The target is the putative HTH-type transcriptional activator HxlR from Clostridium.

Target sequence: MKKREIKYPIELVVSLLCDKWKFIILCKLRKGTKRFGELQNEIGNISAKVLTAQLKELERNGFIKREVYSEEVPIKVEYSLTELGQSLYPIMESMFDWGMKNKDKFTEEYNIIIDENLKFSK

Starting minibinder: DEEDEEEELEELFDKAMDSAKKFLKKILKKFAKKNPGNPEAIKKFKKKLLDYYDYFHVILQEFLDSQ

Predicted structure:
């Protein structure tokens, strides 16, 4: 498959990260190692197909790691942030802060319901 | 057609995972009704059911990735 051309560095960031699911997944994984069902339940409105594809892409790009514990019965799989994934936090924190500061300017276009720290209540 | 079969399998994957989740929720509800006043037993059973849900996901993903 032909590699994508990137002419502007911001294009790289957009290509890798600008998807609502990726940021939500990375936010949940900052709170600790998660299993597939935990992630799906905590995010709430994501299908198994979409979550699987998002996790594969995040793993392929080196932002998360998928650890398999074959000795467990049943086999256990966990997802966690890599060092590269953790390095995104200052960027994500700045984006979160901007969103919180400016959310009231966009209420005509969006119904904005925000959990205080992207905390998944249940 | 290979593309049509792949799309059908991916749709079935989603339906299977959704069906499994719905089934396990029903099992958990029945367990909770039979064990009122024991929230720790319910929590422990829920965690076990989630372990099997996650395993079902592993099996289906491996199968689809091998196609």
């Amino acid at each position: 498959m032909k590699k994508r051309e990137i002419k502007y560095p911001i294009e790289l960031v957009v290509s890798l990260l600008c998807d609502k699911w990726k940021f939500i997944i990375l936010c949940k994984l900052r709170k600790g190692t998660k299993r597939f069902g935990e992630l799906q339940n905590e995010i709430g409105n994501i299908s198994a197909k979409v979550l699987t594809a998002q996790l594969k892409e995040l793993e392929r790009n080196g932002f998360i790691k998928r650890e398999v514990y074959s000795e467990e019965v049943p086999i256990k799989v966990e997802y966690s942030l890599t060092e590269l994934g953790q390095s995104l936090y200052p960027i994500m924190e700045s984006m979160f802060d901007w969103g919180m500061k400016n959310k009231d300017k966009f209420t005509e276009e969006y119904n904005i319901i925000i959990d205080e720290n992207l905390k998944f209540s249940k | 057609d290979e593309e049509d079969e792949e799309e059908e399998l991916e749709e079935l994957f989603d339906k299977a995972m959704d069906s499994a989740k719905k089934f396990l929720k029903k099992i958990l509800k029945k367990f909770a009704k039979k064990n009122p006043g024991n929230p720790e037993a319910i929590k422990k059973f829920k965690k076990k059911l989630l372990d099997y849900y996650d395993y079902f996901h592993v099996i289906l993903q491996e199968f689809l990735d091998s196609q």

All structures and binding outcomes here are computed predictions, untested by experiment.

The first variant is E10→Q/Y53→L. In the starting design, our initial baseline, binder E10 forms a salt bridge with target K49, while Y53 rests against target F36 and G37 and hydrogen-bonds to Q40. The variant is predicted to leave the binder far less able to bind. No reliable complex emerges. Losing the charge, the tyrosine's ring and hydroxyl, or both could be responsible.

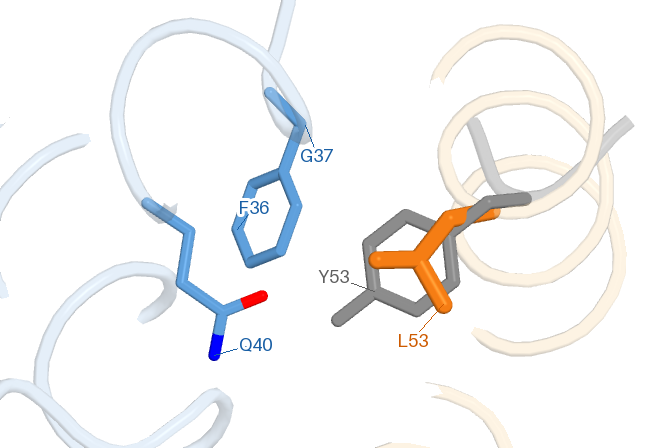
Y53→L beside target F36, G37 and Q40, with the old side chain gray, the new one orange and target residues blue. Each close-up shows one of several predicted models, with close polar atoms joined by dashes; some don't hold up in repeat predictions, and the text doesn't count them.

E10→Q/D54→E/Y55→R changes the same partner of target K49, plus two residues on helix 2. Binder D54 pairs with target R35 and hydrogen-bonds to the G37 backbone, and Y55 lies against target P74 and I75. Modelling suggests much poorer binding. The binder has no dependable placement, so the damage cannot be traced to one change.

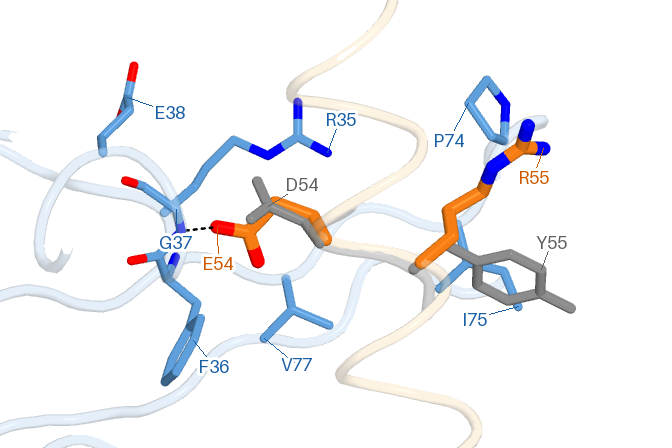
D54→E/Y55→R near target R35, G37, P74 and I75.

In K21→N/D54→H/Q61→F, the aspartate changes alongside K21, which hydrogen-bonds to target Q40 and N41, and Q61, which touches target T52 and K56. The combination appears to impair predicted binding severely. It yields no trustworthy structure, though histidine is probably a poor substitute for a negative charge beside target R35.

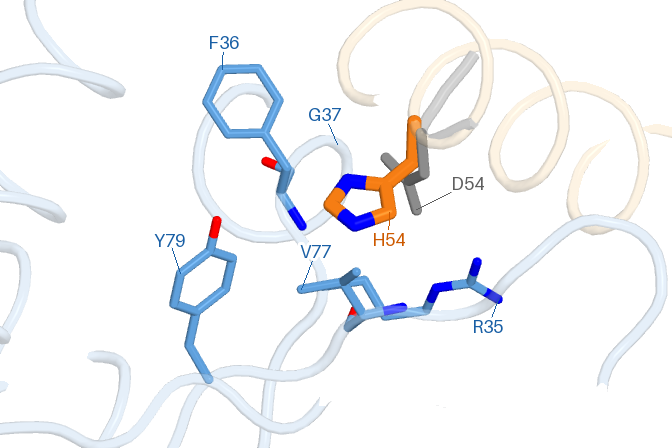
D54→H, laid onto the baseline's pose, near target R35, F36 and G37.

E10→L/K21→L puts leucines in place of the salt bridge to target K49 and the hydrogen bonds to target Q40 and N41. Calculations indicate that this favors complex formation, and it becomes the baseline. Binder L10 still leans on target K49, neighboring E11 takes over the salt bridge, and L21 only grazes target Q40. Leucine plausibly suits the lysine's hydrocarbon stem while another residue meets its charge, though either change could supply the gain.

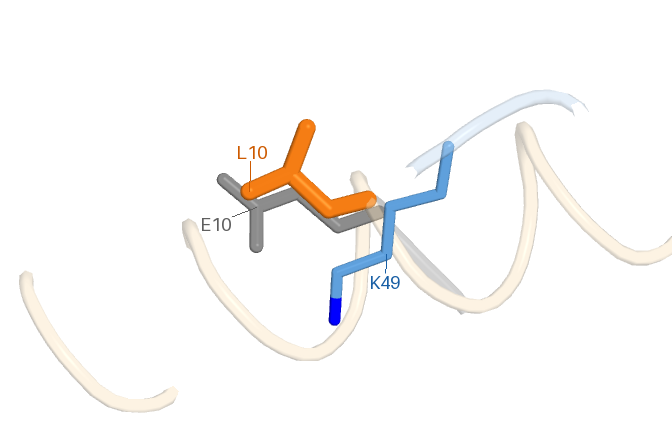
E10→L beside target K49.

V58→Y enlarges a helix 2 residue that touches only target V77. The baseline is outperformed in the prediction, so the tyrosine is carried forward. Its ring spans target V68, I75 and V77, probably covering a hydrophobic patch too broad for valine. Binder D14 also gains a hydrogen bond to target S47, and binder E62 a salt bridge to target R66.

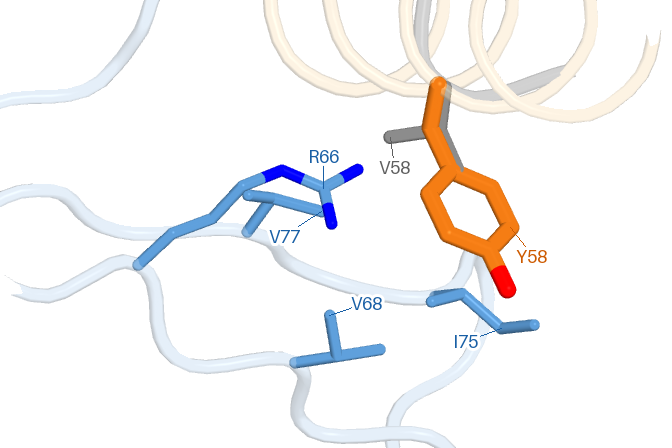
V58→Y among target R66, V68, I75 and V77.

L21→R/F23→E alters two helix 1 residues with no lasting target contact. This form is expected to grip about as tightly, and the baseline stays. Binder R21 reaches target Q40 and hydrogen-bonds to N41, E23 remains uninvolved, and D14 loses its bond to target S47. The gains and losses may simply cancel.

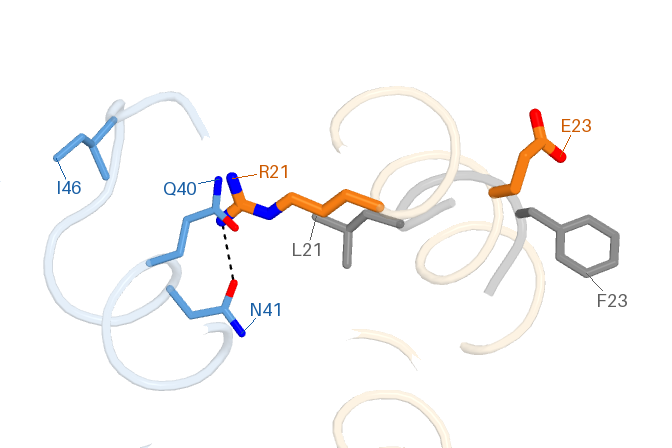
L21→R/F23→E with target Q40, N41 and I46.

Next comes F13→W/D54→P/D65→H. Binder F13 sits against target A48, K49 and T52, while D54 and D65 form salt bridges with target R35 and K56, respectively. The variant is predicted to be far less capable of binding. No convincing arrangement is found. Both acids are gone, and proline may also distort helix 2.

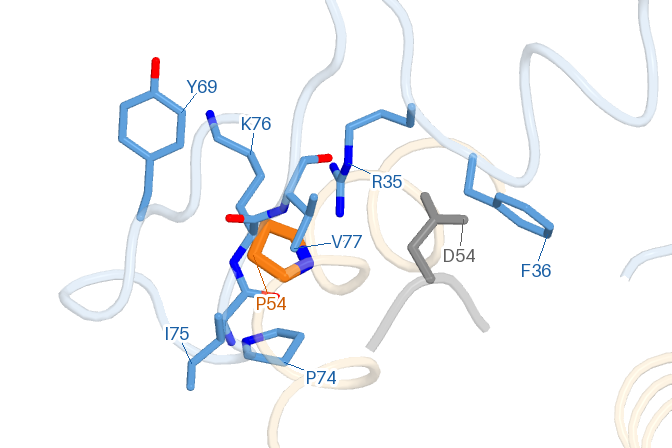
D54→P, laid onto the baseline's pose, near target R35, F36 and P74.

E11→G/Y55→D/E62→K replaces the acids paired with target K49 and R66, along with the ring covering target P74 and I75. Modelling points to much weaker binding. Both salt bridges vanish, and binder D55 keeps only target P74. Binder D14 also lets go of target S47, and D51 of target P74. Lost charge pairing and lost hydrophobic cover probably both contribute.

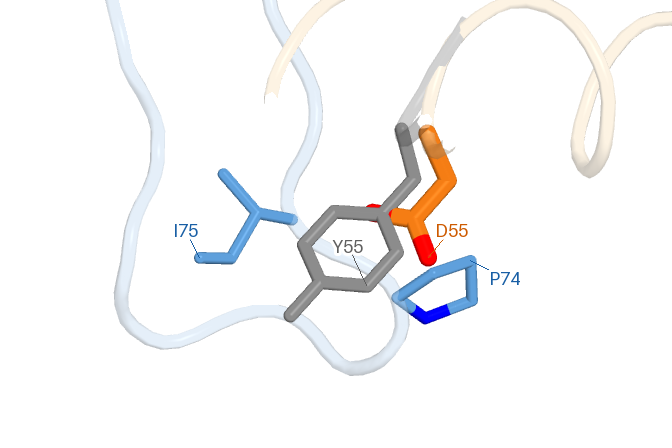
Y55→D beside target P74 and I75.

F13→M swaps the helix 1 ring against target A48, K49 and T52 for a flexible, nonpolar chain. It appears to have little effect on computed binding and is not kept. Methionine retains target K49 and T52 but leaves A48, suggesting that this position does not need an aromatic ring.

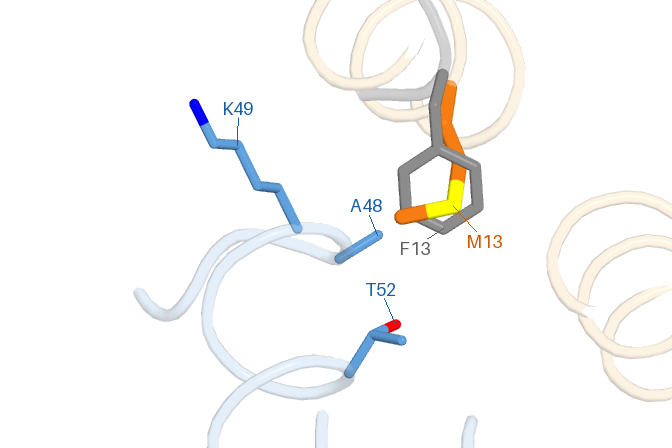
F13→M beside target A48, K49 and T52.

H57→L changes a helix 2 histidine that touches target F36 and hydrogen-bonds to target T52. Calculations indicate that it strongly disfavors the complex. Leucine keeps the F36 contact but cannot make the bond, which is the likely cost, even though binder Q61 now bonds to that threonine. Binder F13 and D51 also slip away from target T52 and P74, respectively.

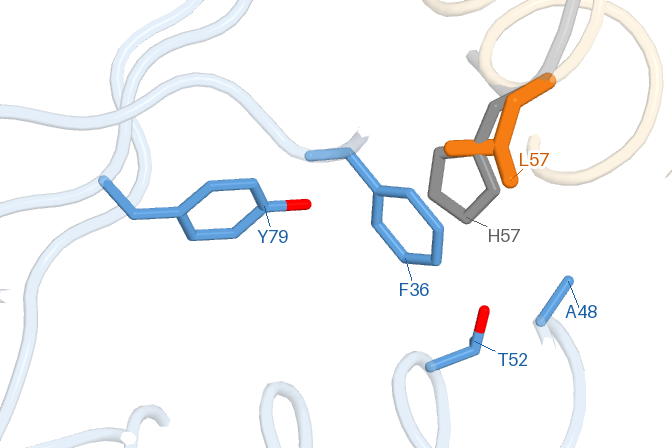
H57→L among target F36, A48, T52 and Y79.

H57→F/Q61→L makes both that histidine and binder Q61, another neighbor of target T52, nonpolar. The baseline remains by far the better predicted binder. F57 touches target F36 and T52, and L61 touches target T52 and K56, but this packing apparently cannot replace the histidine's hydrogen bond.

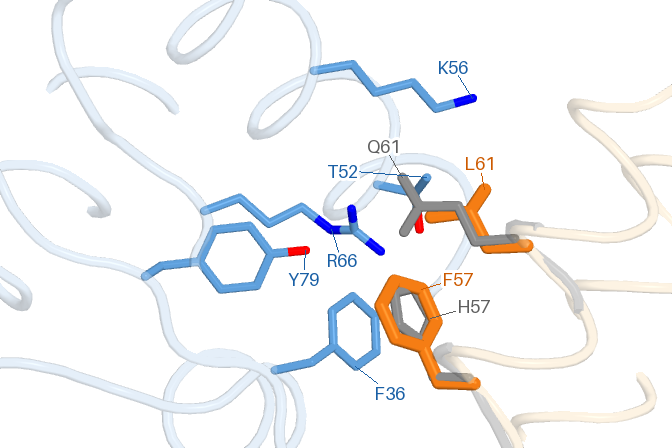
H57→F/Q61→L near target F36, T52 and K56.

D51→R/D54→I/Y58→W replaces both aspartates paired with target R35, plus the tyrosine over target V68, I75 and V77. This form is expected to hold on far less tightly. Its position on the target is uncertain, but trading two acids for an arginine and a hydrophobe plausibly turns attraction to R35 into repulsion.

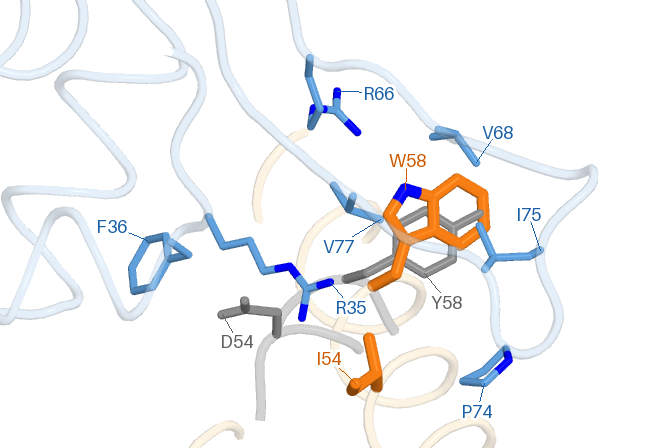
Y58→W and D54→I near target R35, V68, I75 and V77.

H57→F now changes the histidine beside target F36 and T52 on its own. The variant is predicted to leave the binder much less able to bind. The ring touches both residues without a hydrogen bond, while binder F13 and Q61 lose contact with target T52. Together with the leucine result, this suggests that position 57 needs histidine's polarity.

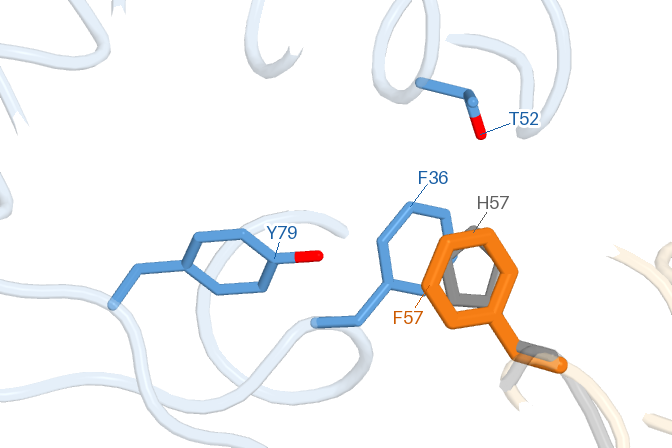
H57→F beside target F36, T52 and Y79.

F13→Y adds a hydroxyl to the ring lying against target A48, K49 and T52. Modelling suggests poorer binding. Tyrosine keeps the A48 and K49 contacts and exchanges packing on T52 for a hydrogen bond. That bond may not repay the cost of drawing a hydroxyl out of water.

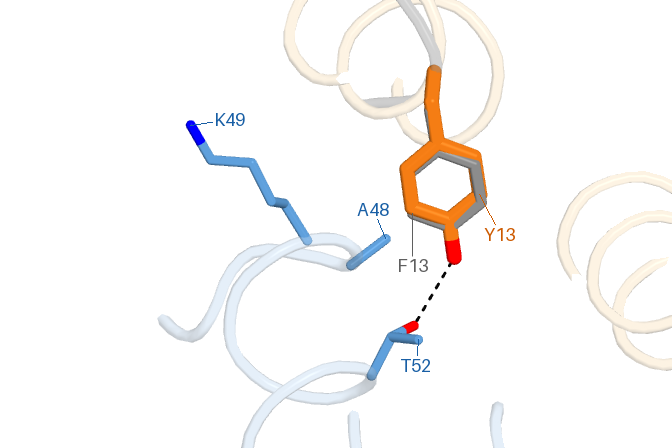
F13→Y beside target A48, K49 and T52.

F13→W/Q61→L/D65→E enlarges the same ring, replaces the glutamine touching target T52 and lengthens the acid paired with target K56. It appears to harm computed binding greatly. W13 touches only target A48, and L61 shifts to target K56 and R66. Binder E65 takes over target R66 from binder E62 but sits near the like-charged target E59. Both bulk and repulsion may be at work.

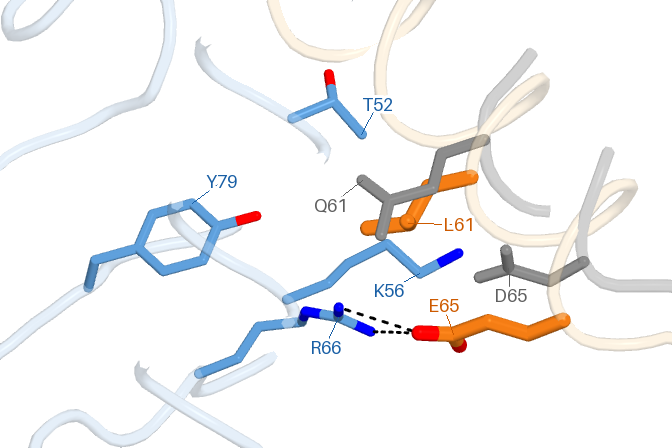
Q61→L/D65→E near target T52, K56 and R66.

F13→R/D14→S/D54→N changes that ring and two aspartates. Binder D14 hydrogen-bonds to target S47 and the backbone of A48 and K49, while D54 holds target R35 and the G37 backbone. Calculations indicate that complex formation is heavily disfavored. No credible binding geometry results. Aspartates suit the exposed backbone NH groups at the starts of helices, which may explain part of the loss.

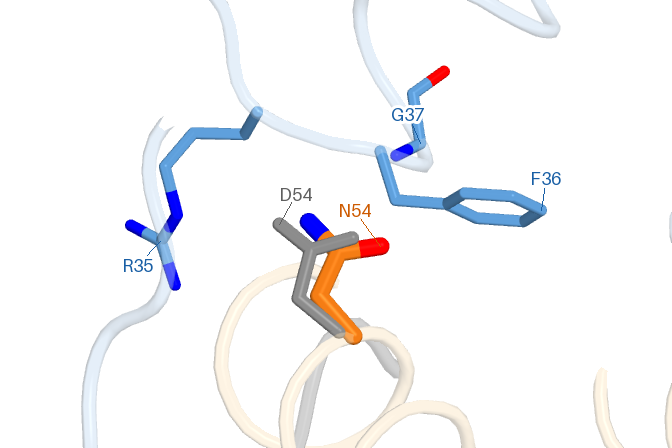
D54→N, laid onto the baseline's pose, beside target R35, F36 and G37.

E5→K/F13→L/L64→I pairs a smaller side chain against target A48, K49 and T52 with changes at two positions lacking stable target contacts. The baseline is surpassed in predicted binding, and all three changes are kept. L13 touches only target A48, and K5 and I64 stay off the interface. However, binder E6 gains a salt bridge to target K56, L10 reaches target T52, and E11 settles against target K49. Helix 1 may be seating better, though no single change can take the credit.

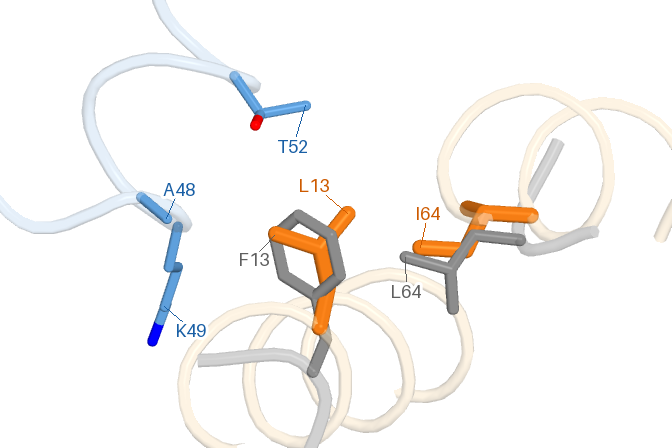
F13→L/L64→I with target A48, K49 and T52.

K5→E/L10→D/Y58→V reverts the noncontacting K5, puts an acid where leucine meets target K49 and T52, and shrinks the residue spanning target V68, I75 and V77. This form is expected to grip much more loosely. D10 keeps only target K49, and V58 only target V77. Binder E6 and E7 lose salt bridges to target K56 and K49, and E11 loses its packing on the latter. Reduced hydrophobic cover on both helices is a likely cause.

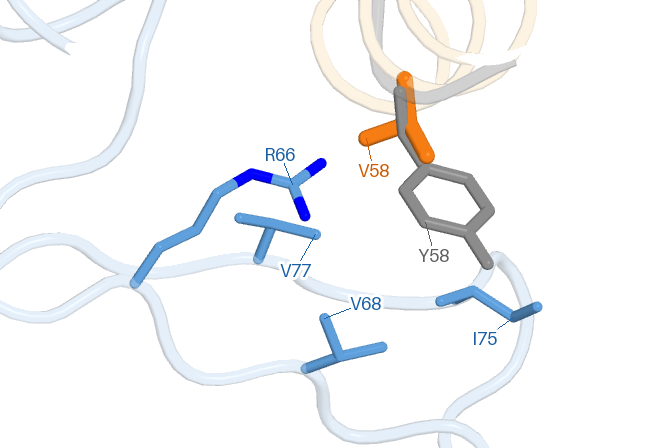
Y58→V among target R66, V68, I75 and V77.

The best design overall carries E5→K/E10→L/F13→L/K21→L/V58→Y/L64→I. Its interface is modelled with confidence, and it is predicted to bind far better than the start.

Final sequence: DEEDKEEELLELLDKAMDSALKFLKKILKKFAKKNPGNPEAIKKFKKKLLDYYDYFHYILQEFIDSQ

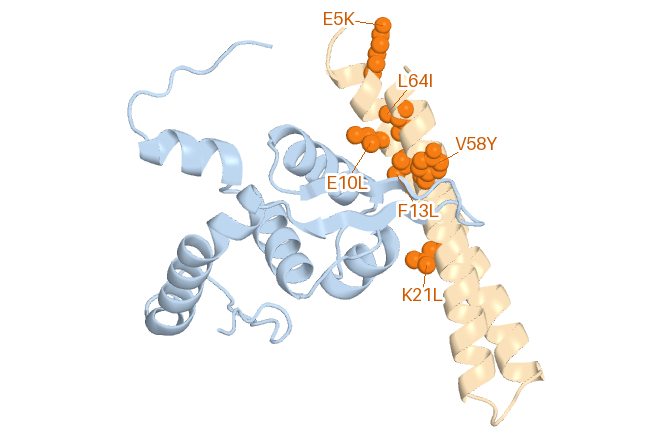
The final complex, with the target pale blue, the binder pale orange and side chains that differ from the start as orange spheres.

Against HxlR, the predictions favor an acidic face with well-placed hydrophobic side chains. Binder D51 and D54 meet target R35, E7 and E11 meet target K49, E6 and D65 meet target K56, and E62 meets target R66. D14 and D54 also bond to the target's backbone. Every variant replacing D54 loses a reliable pose, although it never changes alone.

On helix 2, the best-isolated preferences are histidine at 57, bonding to target T52, and tyrosine at 58, covering target V68, I75 and V77. Binder Y53 and Y55 also look worth keeping, for target Q40 and the P74–I75 loop. On helix 1, the predictions favor moderately sized nonpolar residues at 10 and 13, beside target A48, K49 and T52. They argue against a nonpolar residue at 57, a polar or oversized one at 13, and combinations that strip acids from the interface.